Q: The target is thioredoxin from Actinomycetota: MGLRSIDSPRRRPAPTTAHLTDSAGVTHVLTLEPRTLIVAVKSNCDGCRPFVEDLSIEFSDWRLIVVTRDPKPPEAGHRTVWFAPELMDDLEVVSAPFFVALDGSPLNVVTEGVVFAPEQVAREISEF
The starting nanobody is: EVQLVESGGGLVQAGGSLRLSCVASGITLGDGPYAWYRQPPGNERDWVATIIGRRTDYADSVKGRFTVSRDNAKNTLYLQMNSLEPEDTATYYCWDHDHDIWGQGTLVTVSS

Predicted starting complex, target first:
Amino acid sequence: MGLRSIDSPRRRPAPTTAHLTDSAGVTHVLTLEPRTLIVAVKSNCDGCRPFVEDLSIEFSDWRLIVVTRDPKPPEAGHRTVWFAPELMDDLEVVSAPFFVALDGSPLNVVTEGVVFAPEQVAREISEF
Amino acid sequence: EVQLVESGGGLVQAGGSLRLSCVASGITLGDGPYAWYRQPPGNERDWVATIIGRRTDYADSVKGRFTVSRDNAKNTLYLQMNSLEPEDTATYYCWDHDHDIWGQGTLVTVSS
């Protein structure tokens, strides 16, 4: 069950690299660093829209990476959404909107959960 | 056919209260996640409240004034709204996260 509010977040080792594919089909290999937020989004998801459409959203010193399993054309004025099904599998992400916070050395999942608004993510990560 | 239907909206004076209902049909409500959103006139839809199992969470703008709850016997989600302000004027929607289903909305107008 991927419901954060029922169970404690599962702290666990995180992958150290990710394959992120852009809308042109080009795959980039990224080394995942401490203080990285992965936010999963999907098609036809109104709850996901702030994470994609509001470029002013910042999460303090956490780096935001938005990922999806649904390849989509790019939209002007929107945040980049990376096609990253393998990363989502590695992080056990099966729903959206969902966030995973990566931190530590070695890199770990330090918190995660189903979310409905960026302010919920901001409040959660403020404790780290 | 799976549907969520909101009701209980209306015109209310500032300081007043309203209770919104969201009745599910075609599915049985479980632990969620379920949410209430609102769309102020001319604006985007904003998150209001979440219920997941017995846990609730609220947008800062409504915390302490709004309460979300679920009645499984009636297959209904509720949003109790107290100390209403003109800024609470919006169309309110309930959302079932797992099924990705929205209701059609119910309008709340708070007069000053």
Every structure and binding outcome here is a prediction, and none has been measured.

Q: Numbering sequentially along each chain, what do the nanobody substitutions P33Y and Y58F do?

A: Predicted affinity decreases, so the starting design remains the baseline. P33 in CDR1 rests against the target's L3, V114 and F116, while Y58 in CDR2 only grazes its E119 and R123. The variant cannot be placed reliably, and neither substitution can be singled out.

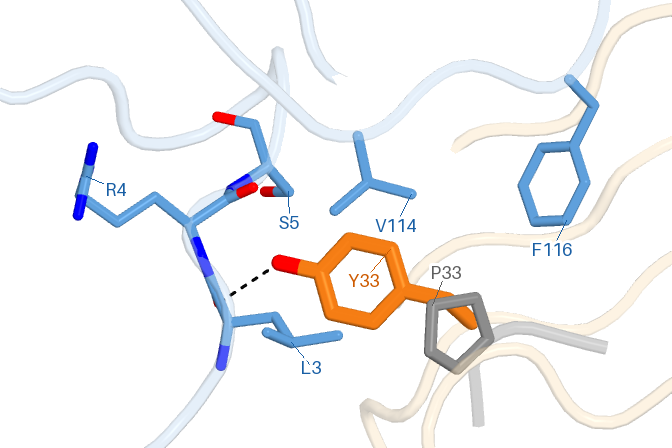
P33Y near target L3, R4, S5, V114 and F116, with the old side chain gray, the new one orange and the target's residues blue. The close-ups each come from a single predicted structure, whose polar contacts are dashed; a bond that most other predictions lack is treated as absent in the text.

Q: What about Y58D with D100E?

A: Computed binding goes up sharply, and this becomes the baseline. D58 makes a backbone hydrogen bond to the target's R123. In CDR3, D100 hardly reached the target's K42, but E100 forms a salt bridge with it, plausibly thanks to its extra carbon. The nanobody's D46 also pairs with target R49, although Y37, W95 and H97 each lose a contact. The credit belongs to the pair.

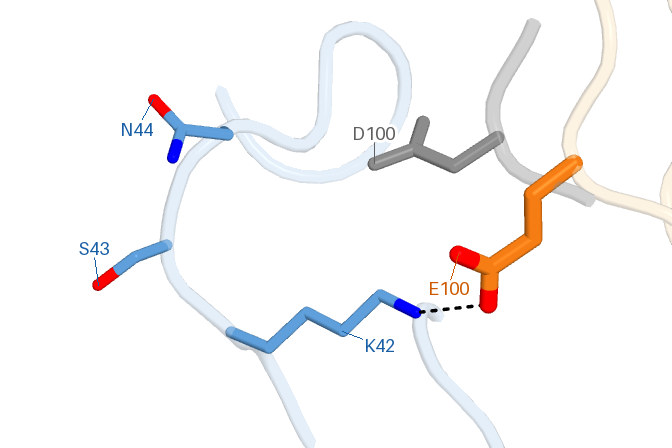
D100E beside target K42, S43 and N44.

Q: How do R55L and A59E fare?

A: Predicted affinity decreases greatly. R55 in CDR2 lies against the target's I6 and D7 and forms a salt bridge with D7, which leucine cannot do. A59 sits at the fringe of target E119, where another acid might be repelled. Both explanations are tentative, since no dependable pose emerges.

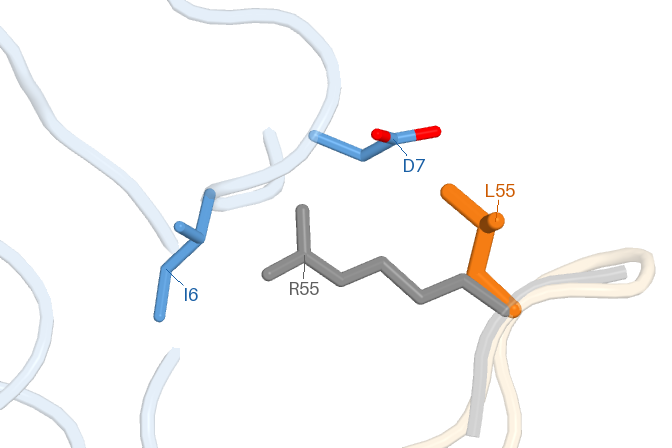
R55L laid onto the earlier design's pose, near target I6 and D7.

Q: And R55Q with A59Q?

A: Computed binding goes far down, again without a trustworthy pose. Glutamine adds no negative charge at 59, so repulsion cannot explain both designs. They share the loss of the positive charge facing target D7 and added bulk at 59, and either could matter.

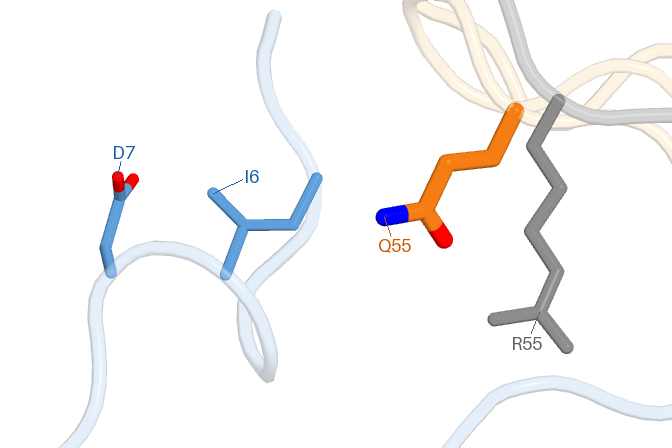
R55Q near target I6 and D7.

Q: What happens with P33A, I52Q and D58Y?

A: Predicted affinity decreases. A33 keeps proline's contact with target F116 but loses L3. In CDR2, I52 leaned on target S5, whereas Q52 only skims the surface. Lost packing may outweigh new contacts from the nanobody's W95 and D98. Y58 retains the backbone hydrogen bond to target R123, so that bond does not require aspartate.

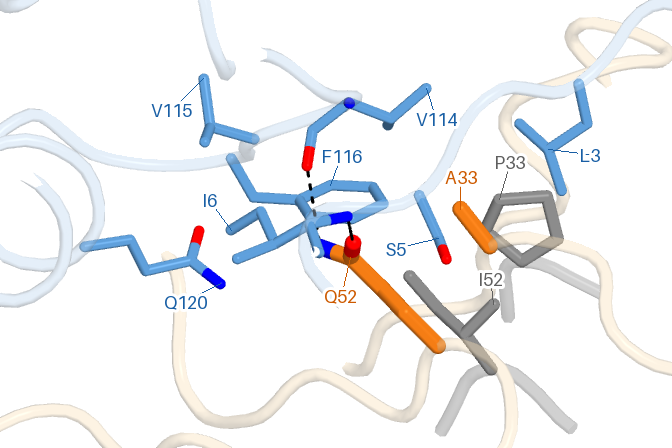
I52Q and P33A near target L3, S5, I6, V114 and F116.

Q: What does T50S do?

A: Computed binding goes up, and the substitution is carried forward. This CDR2 serine still touches the target's F116 and adds a hydrogen bond to its Q120. Dropping threonine's methyl group may let the hydroxyl orient better. The nanobody's W95 regains contact with F116, while H97 trades its F116 contact for a hydrogen bond to target S95.

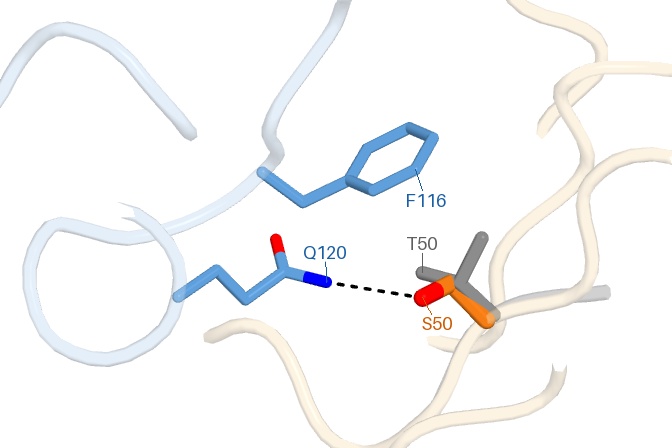
T50S beside target F116 and Q120.

Q: And S50F?

A: Predicted affinity decreases steeply, and the complex has no reliable arrangement. Phenylalanine cannot make serine's hydrogen bond to target Q120, and its ring is probably too large for the space beside F116.

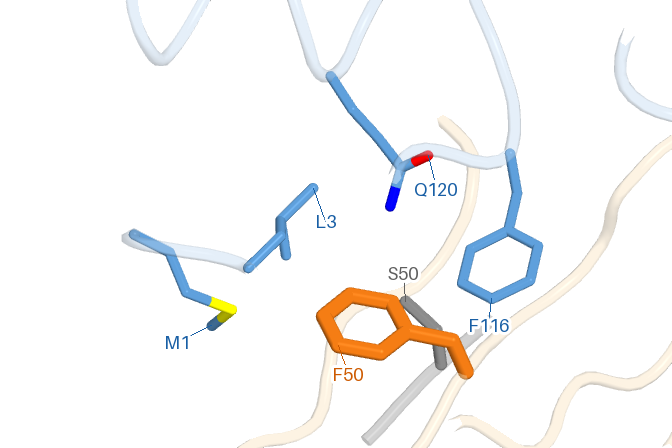
S50F near target M1, L3, F116 and Q120.

Q: How do Y34R and I52Y compare with the baseline?

A: Computed binding goes down. Position 34 in CDR1 scarcely meets target F116 with either side chain. Y52 gives up isoleucine's contact with F116 to lie along the target's L3, R4, S5 and V114, hydrogen bonding to the L3 backbone. Meanwhile, the nanobody's D57 loses its salt bridge with target R123, and D60 its packing against E119. The new contacts may come at the expense of the fit along that helix.

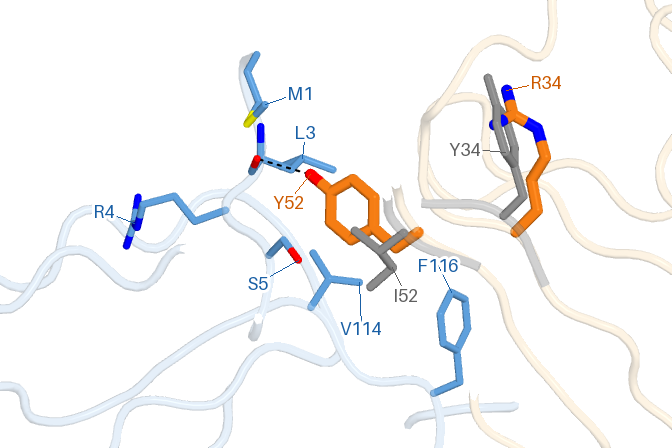
I52Y and Y34R near target L3, R4, S5, V114 and F116.

Q: What comes of D31S, R55I and D98A?

A: Predicted affinity decreases. D31 in CDR1 and D98 in CDR3 only brushed target L3, and their replacements make no lasting contact. The likelier cost is at 55, where arginine formed salt bridges with the target's D7 and E124, while isoleucine merely grazes G2.

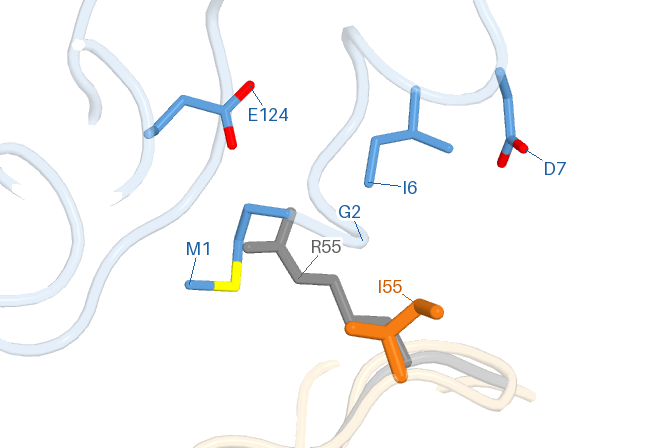
R55I near target M1, G2, I6, D7 and E124.

Q: What about D57F with H97D?

A: Computed binding goes down a long way. D57 in CDR2 hydrogen bonded to target Q120 and paired with R123, whereas F57 just leans on I6. H97 in CDR3 engaged target S95 and V114, but D97 hardly reaches A96. The nanobody's S50 also loses its bond to Q120, and R55 its bridge to E124, suggesting that a polar network has come apart.

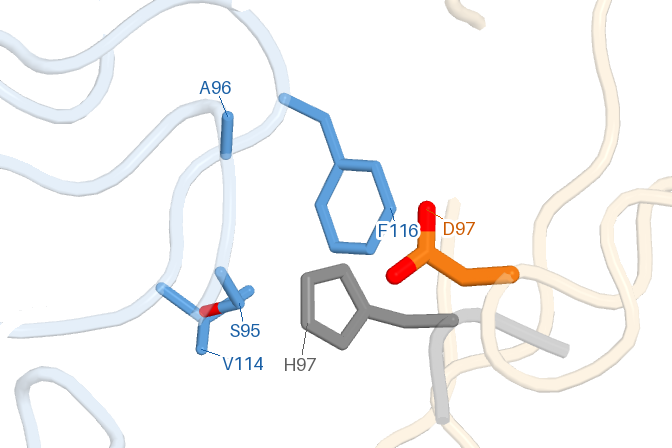
H97D near target S95, A96, V114 and F116.

Q: And A35G, R55I and W95H?

A: Predicted affinity decreases. A35 in CDR1 and W95 in CDR3 both pressed against target F116, and their smaller replacements largely leave it. I55 touches target D7 but cannot form arginine's salt bridges. The nanobody's D46 and D60 also lose their bridges to target R49 and R123. Any of these losses could contribute.

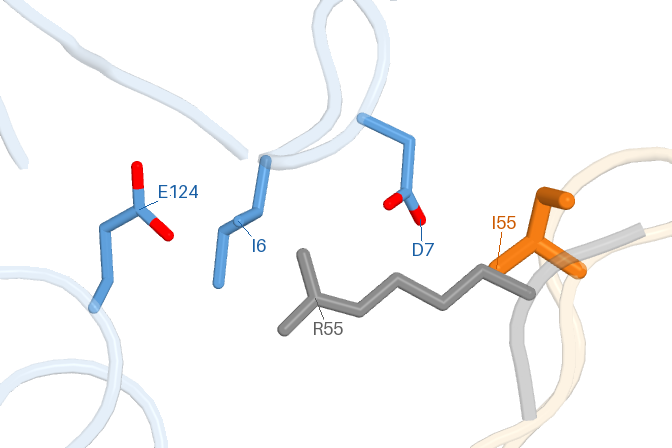
R55I near target I6, D7 and E124.

Q: What does G32V do?

A: Computed binding goes down. Neither residue at this CDR1 position makes steady contact with the target, so direct contacts do not explain it. Valine may restrict a loop shape that glycine allows. Elsewhere, the nanobody's H97 loses its bond to target S95, and its E44 approaches the like-charged target E53.

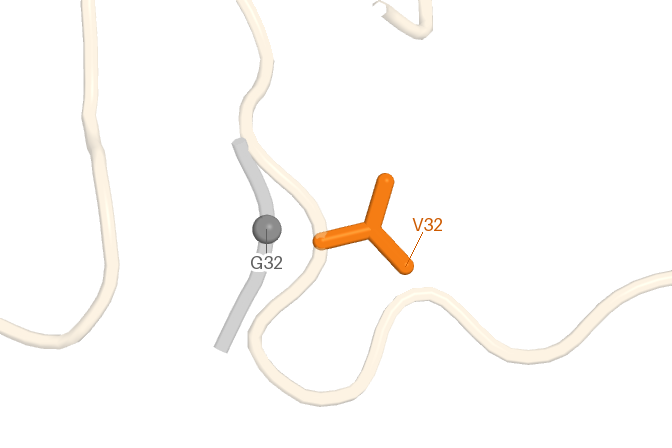
G32V, with no target residue close enough to be drawn.

Q: How do P33Y, T56I and D98A fare?

A: Predicted affinity increases, and all three enter the baseline. Proline touched target V114 and F116, while Y33 spreads across L3, R4, S5 and V114 and hydrogen bonds to the R4 backbone. Position 56 in CDR2 stays clear of the target, and 98 remains marginal. The nanobody's Y37 and R45 gain packing against target D46, though R55 loses its bridge to E124 and D57 its bridge to R123. Tyrosine's reach is the most visible gain, but it is not isolated, and P33Y fared worse earlier alongside Y58F.

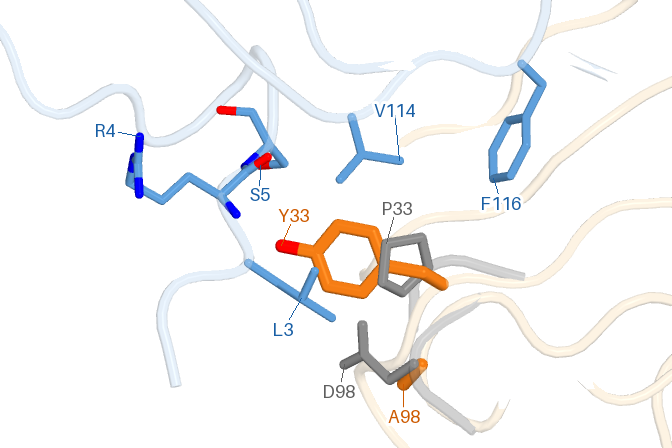
P33Y and D98A near target L3, R4, S5, V114 and F116.

Q: What about H97W?

A: Computed binding goes down markedly. Tryptophan keeps histidine's contacts with target V114 and F116 and adds L3 and S95. However, the nanobody's Y33 loses its hold on target R4, and Y37 leaves target D46. The larger ring may displace its neighbours, so touching more of the target need not help.

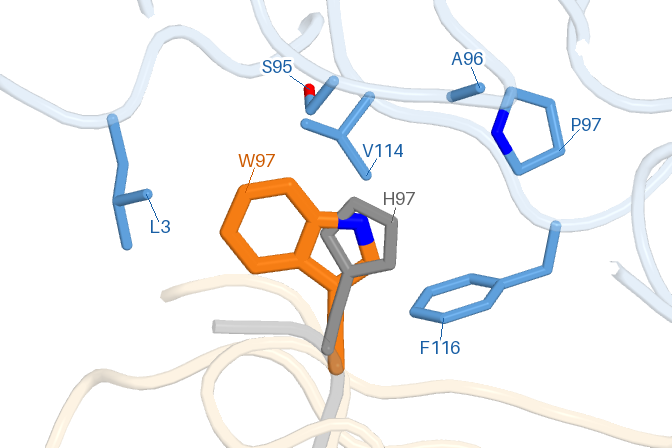
H97W near target L3, S95, A96, P97, V114 and F116.

Q: And D57T with A59V?

A: There is a large decrease in predicted affinity, with no reliable pose. D57 hydrogen bonded to target Q120, and threonine may not reach as well. Valine adds branched bulk beside target E119 and R123. Their effects cannot be separated.

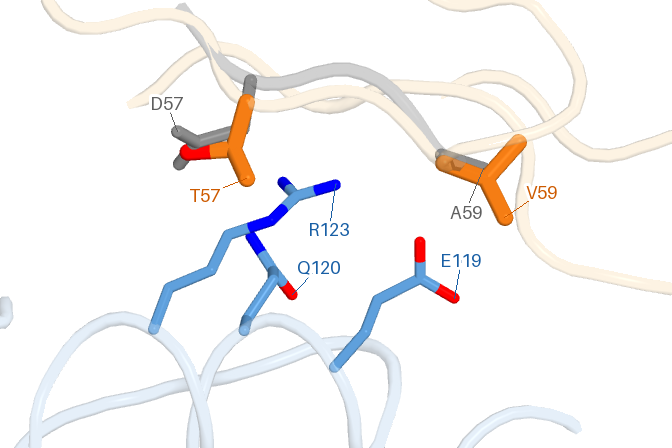
D57T and A59V laid onto the earlier design's pose, near target E119, Q120 and R123.

Q: What happens with S50V and E100D?

A: Computed binding goes sharply down, and the binding position is uncertain. Valine lacks the hydroxyl that bonded to target Q120, and the shorter aspartate may fall short of target K42, as it did at the start.

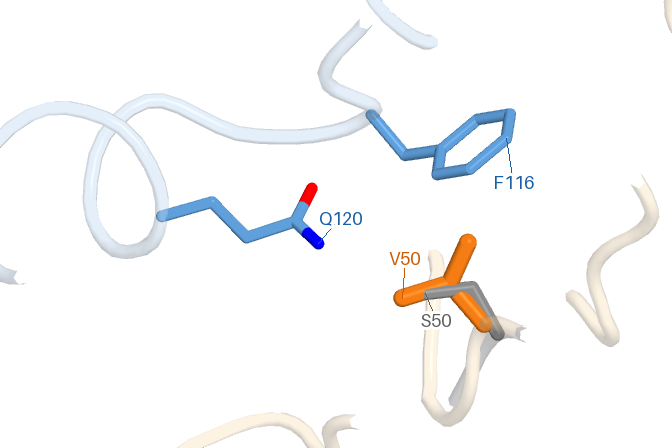
S50V laid onto the earlier design's pose, near target F116 and Q120.

Q: How about Y34R, A35S and A98N?

A: Predicted affinity decreases substantially, leaving no dependable complex to inspect. Y34 and A98 had little contact with the target, while A35 sat against its F116. Serine may suit that nonpolar spot poorly, or losing Y34 may disturb the nanobody itself.

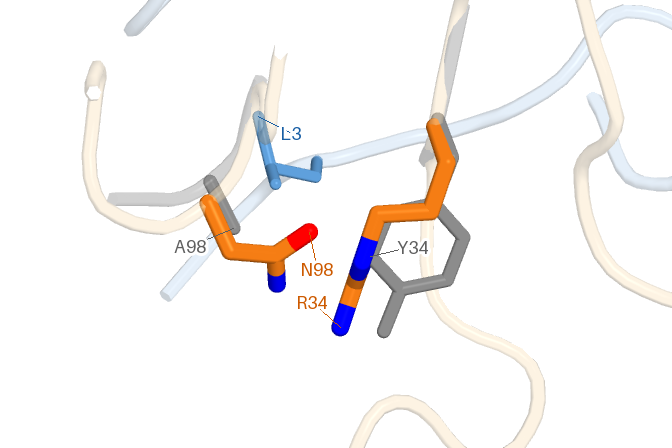
A98N and Y34R laid onto the earlier design's pose, near target L3.

Q: What does I52L do?

A: Computed binding goes down heavily. Isoleucine nestled against target V114 and F116, whereas leucine touches S5 instead, and the nanobody's Y33 loses its packing against target R4. The two side chains have the same size and similar hydrophobicity, so branching shape seems to matter.

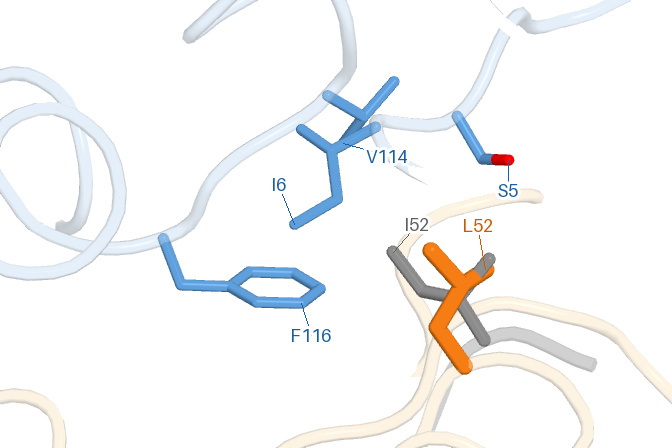
I52L near target S5, I6, V114 and F116.

Q: And H97E?

A: Predicted affinity decreases greatly, and no pose is convincing. Histidine lay against target V114 and F116, a nonpolar patch that probably accommodates a carboxylate poorly. That would also fit the design containing H97D.

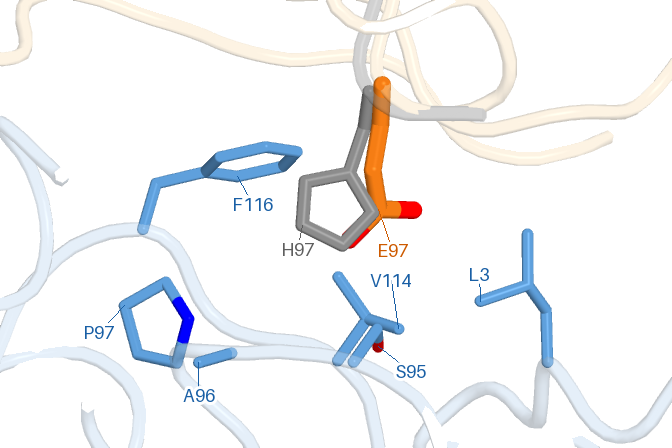
H97E laid onto the earlier design's pose, near target L3, S95, A96, P97, V114 and F116.

Q: Which design is best overall?

A: The one carrying P33Y, T50S, T56I, Y58D, D98A and D100E. Its predicted affinity is far above that of the starting design, and its interface is modelled with confidence.

Its sequence is: EVQLVESGGGLVQAGGSLRLSCVASGITLGDGYYAWYRQPPGNERDWVASIIGRRIDDADSVKGRFTVSRDNAKNTLYLQMNSLEPEDTATYYCWDHAHEIWGQGTLVTVSS

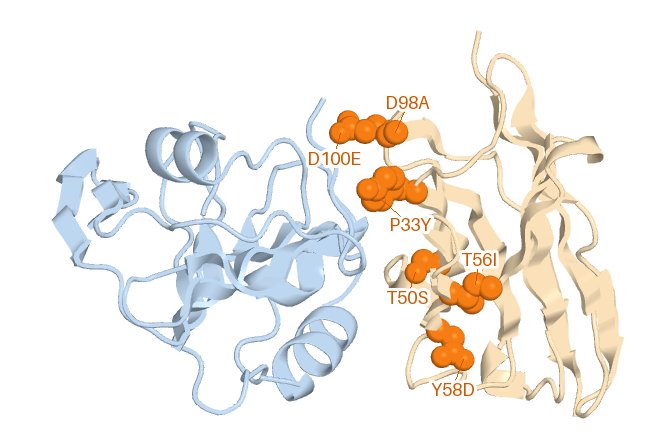
The whole final complex, with the target pale blue, the nanobody pale orange and the side chains that differ from the start as orange spheres.

Q: What does this target want from a binder?

A: The predictions favor a close fit around the target's F116 and V114, supplied by the nanobody's A35, W47, I52, W95 and H97. Single substitutions support a small hydroxyl side chain at 50 to reach target Q120, isoleucine at 52, a modestly sized ring at 97 and glycine at 32. Tyrosine at 33 can extend the interface across target L3 to S5, although the evidence comes only from combined substitutions.

Around that core, the predictions favor complementary polar partners. The nanobody's R55 meets target D7, D57 meets Q120, D60 meets R123 and E100 meets K42. Its framework R45 pairs with target D46, and its E44 and D46 with target R49.

They disfavor bulk at 50, a reshaped side chain at 52, and acids or tryptophan at 97. Designs that replace R55 or D57, or enlarge A59, also have lower computed binding, though each of those changes came with others.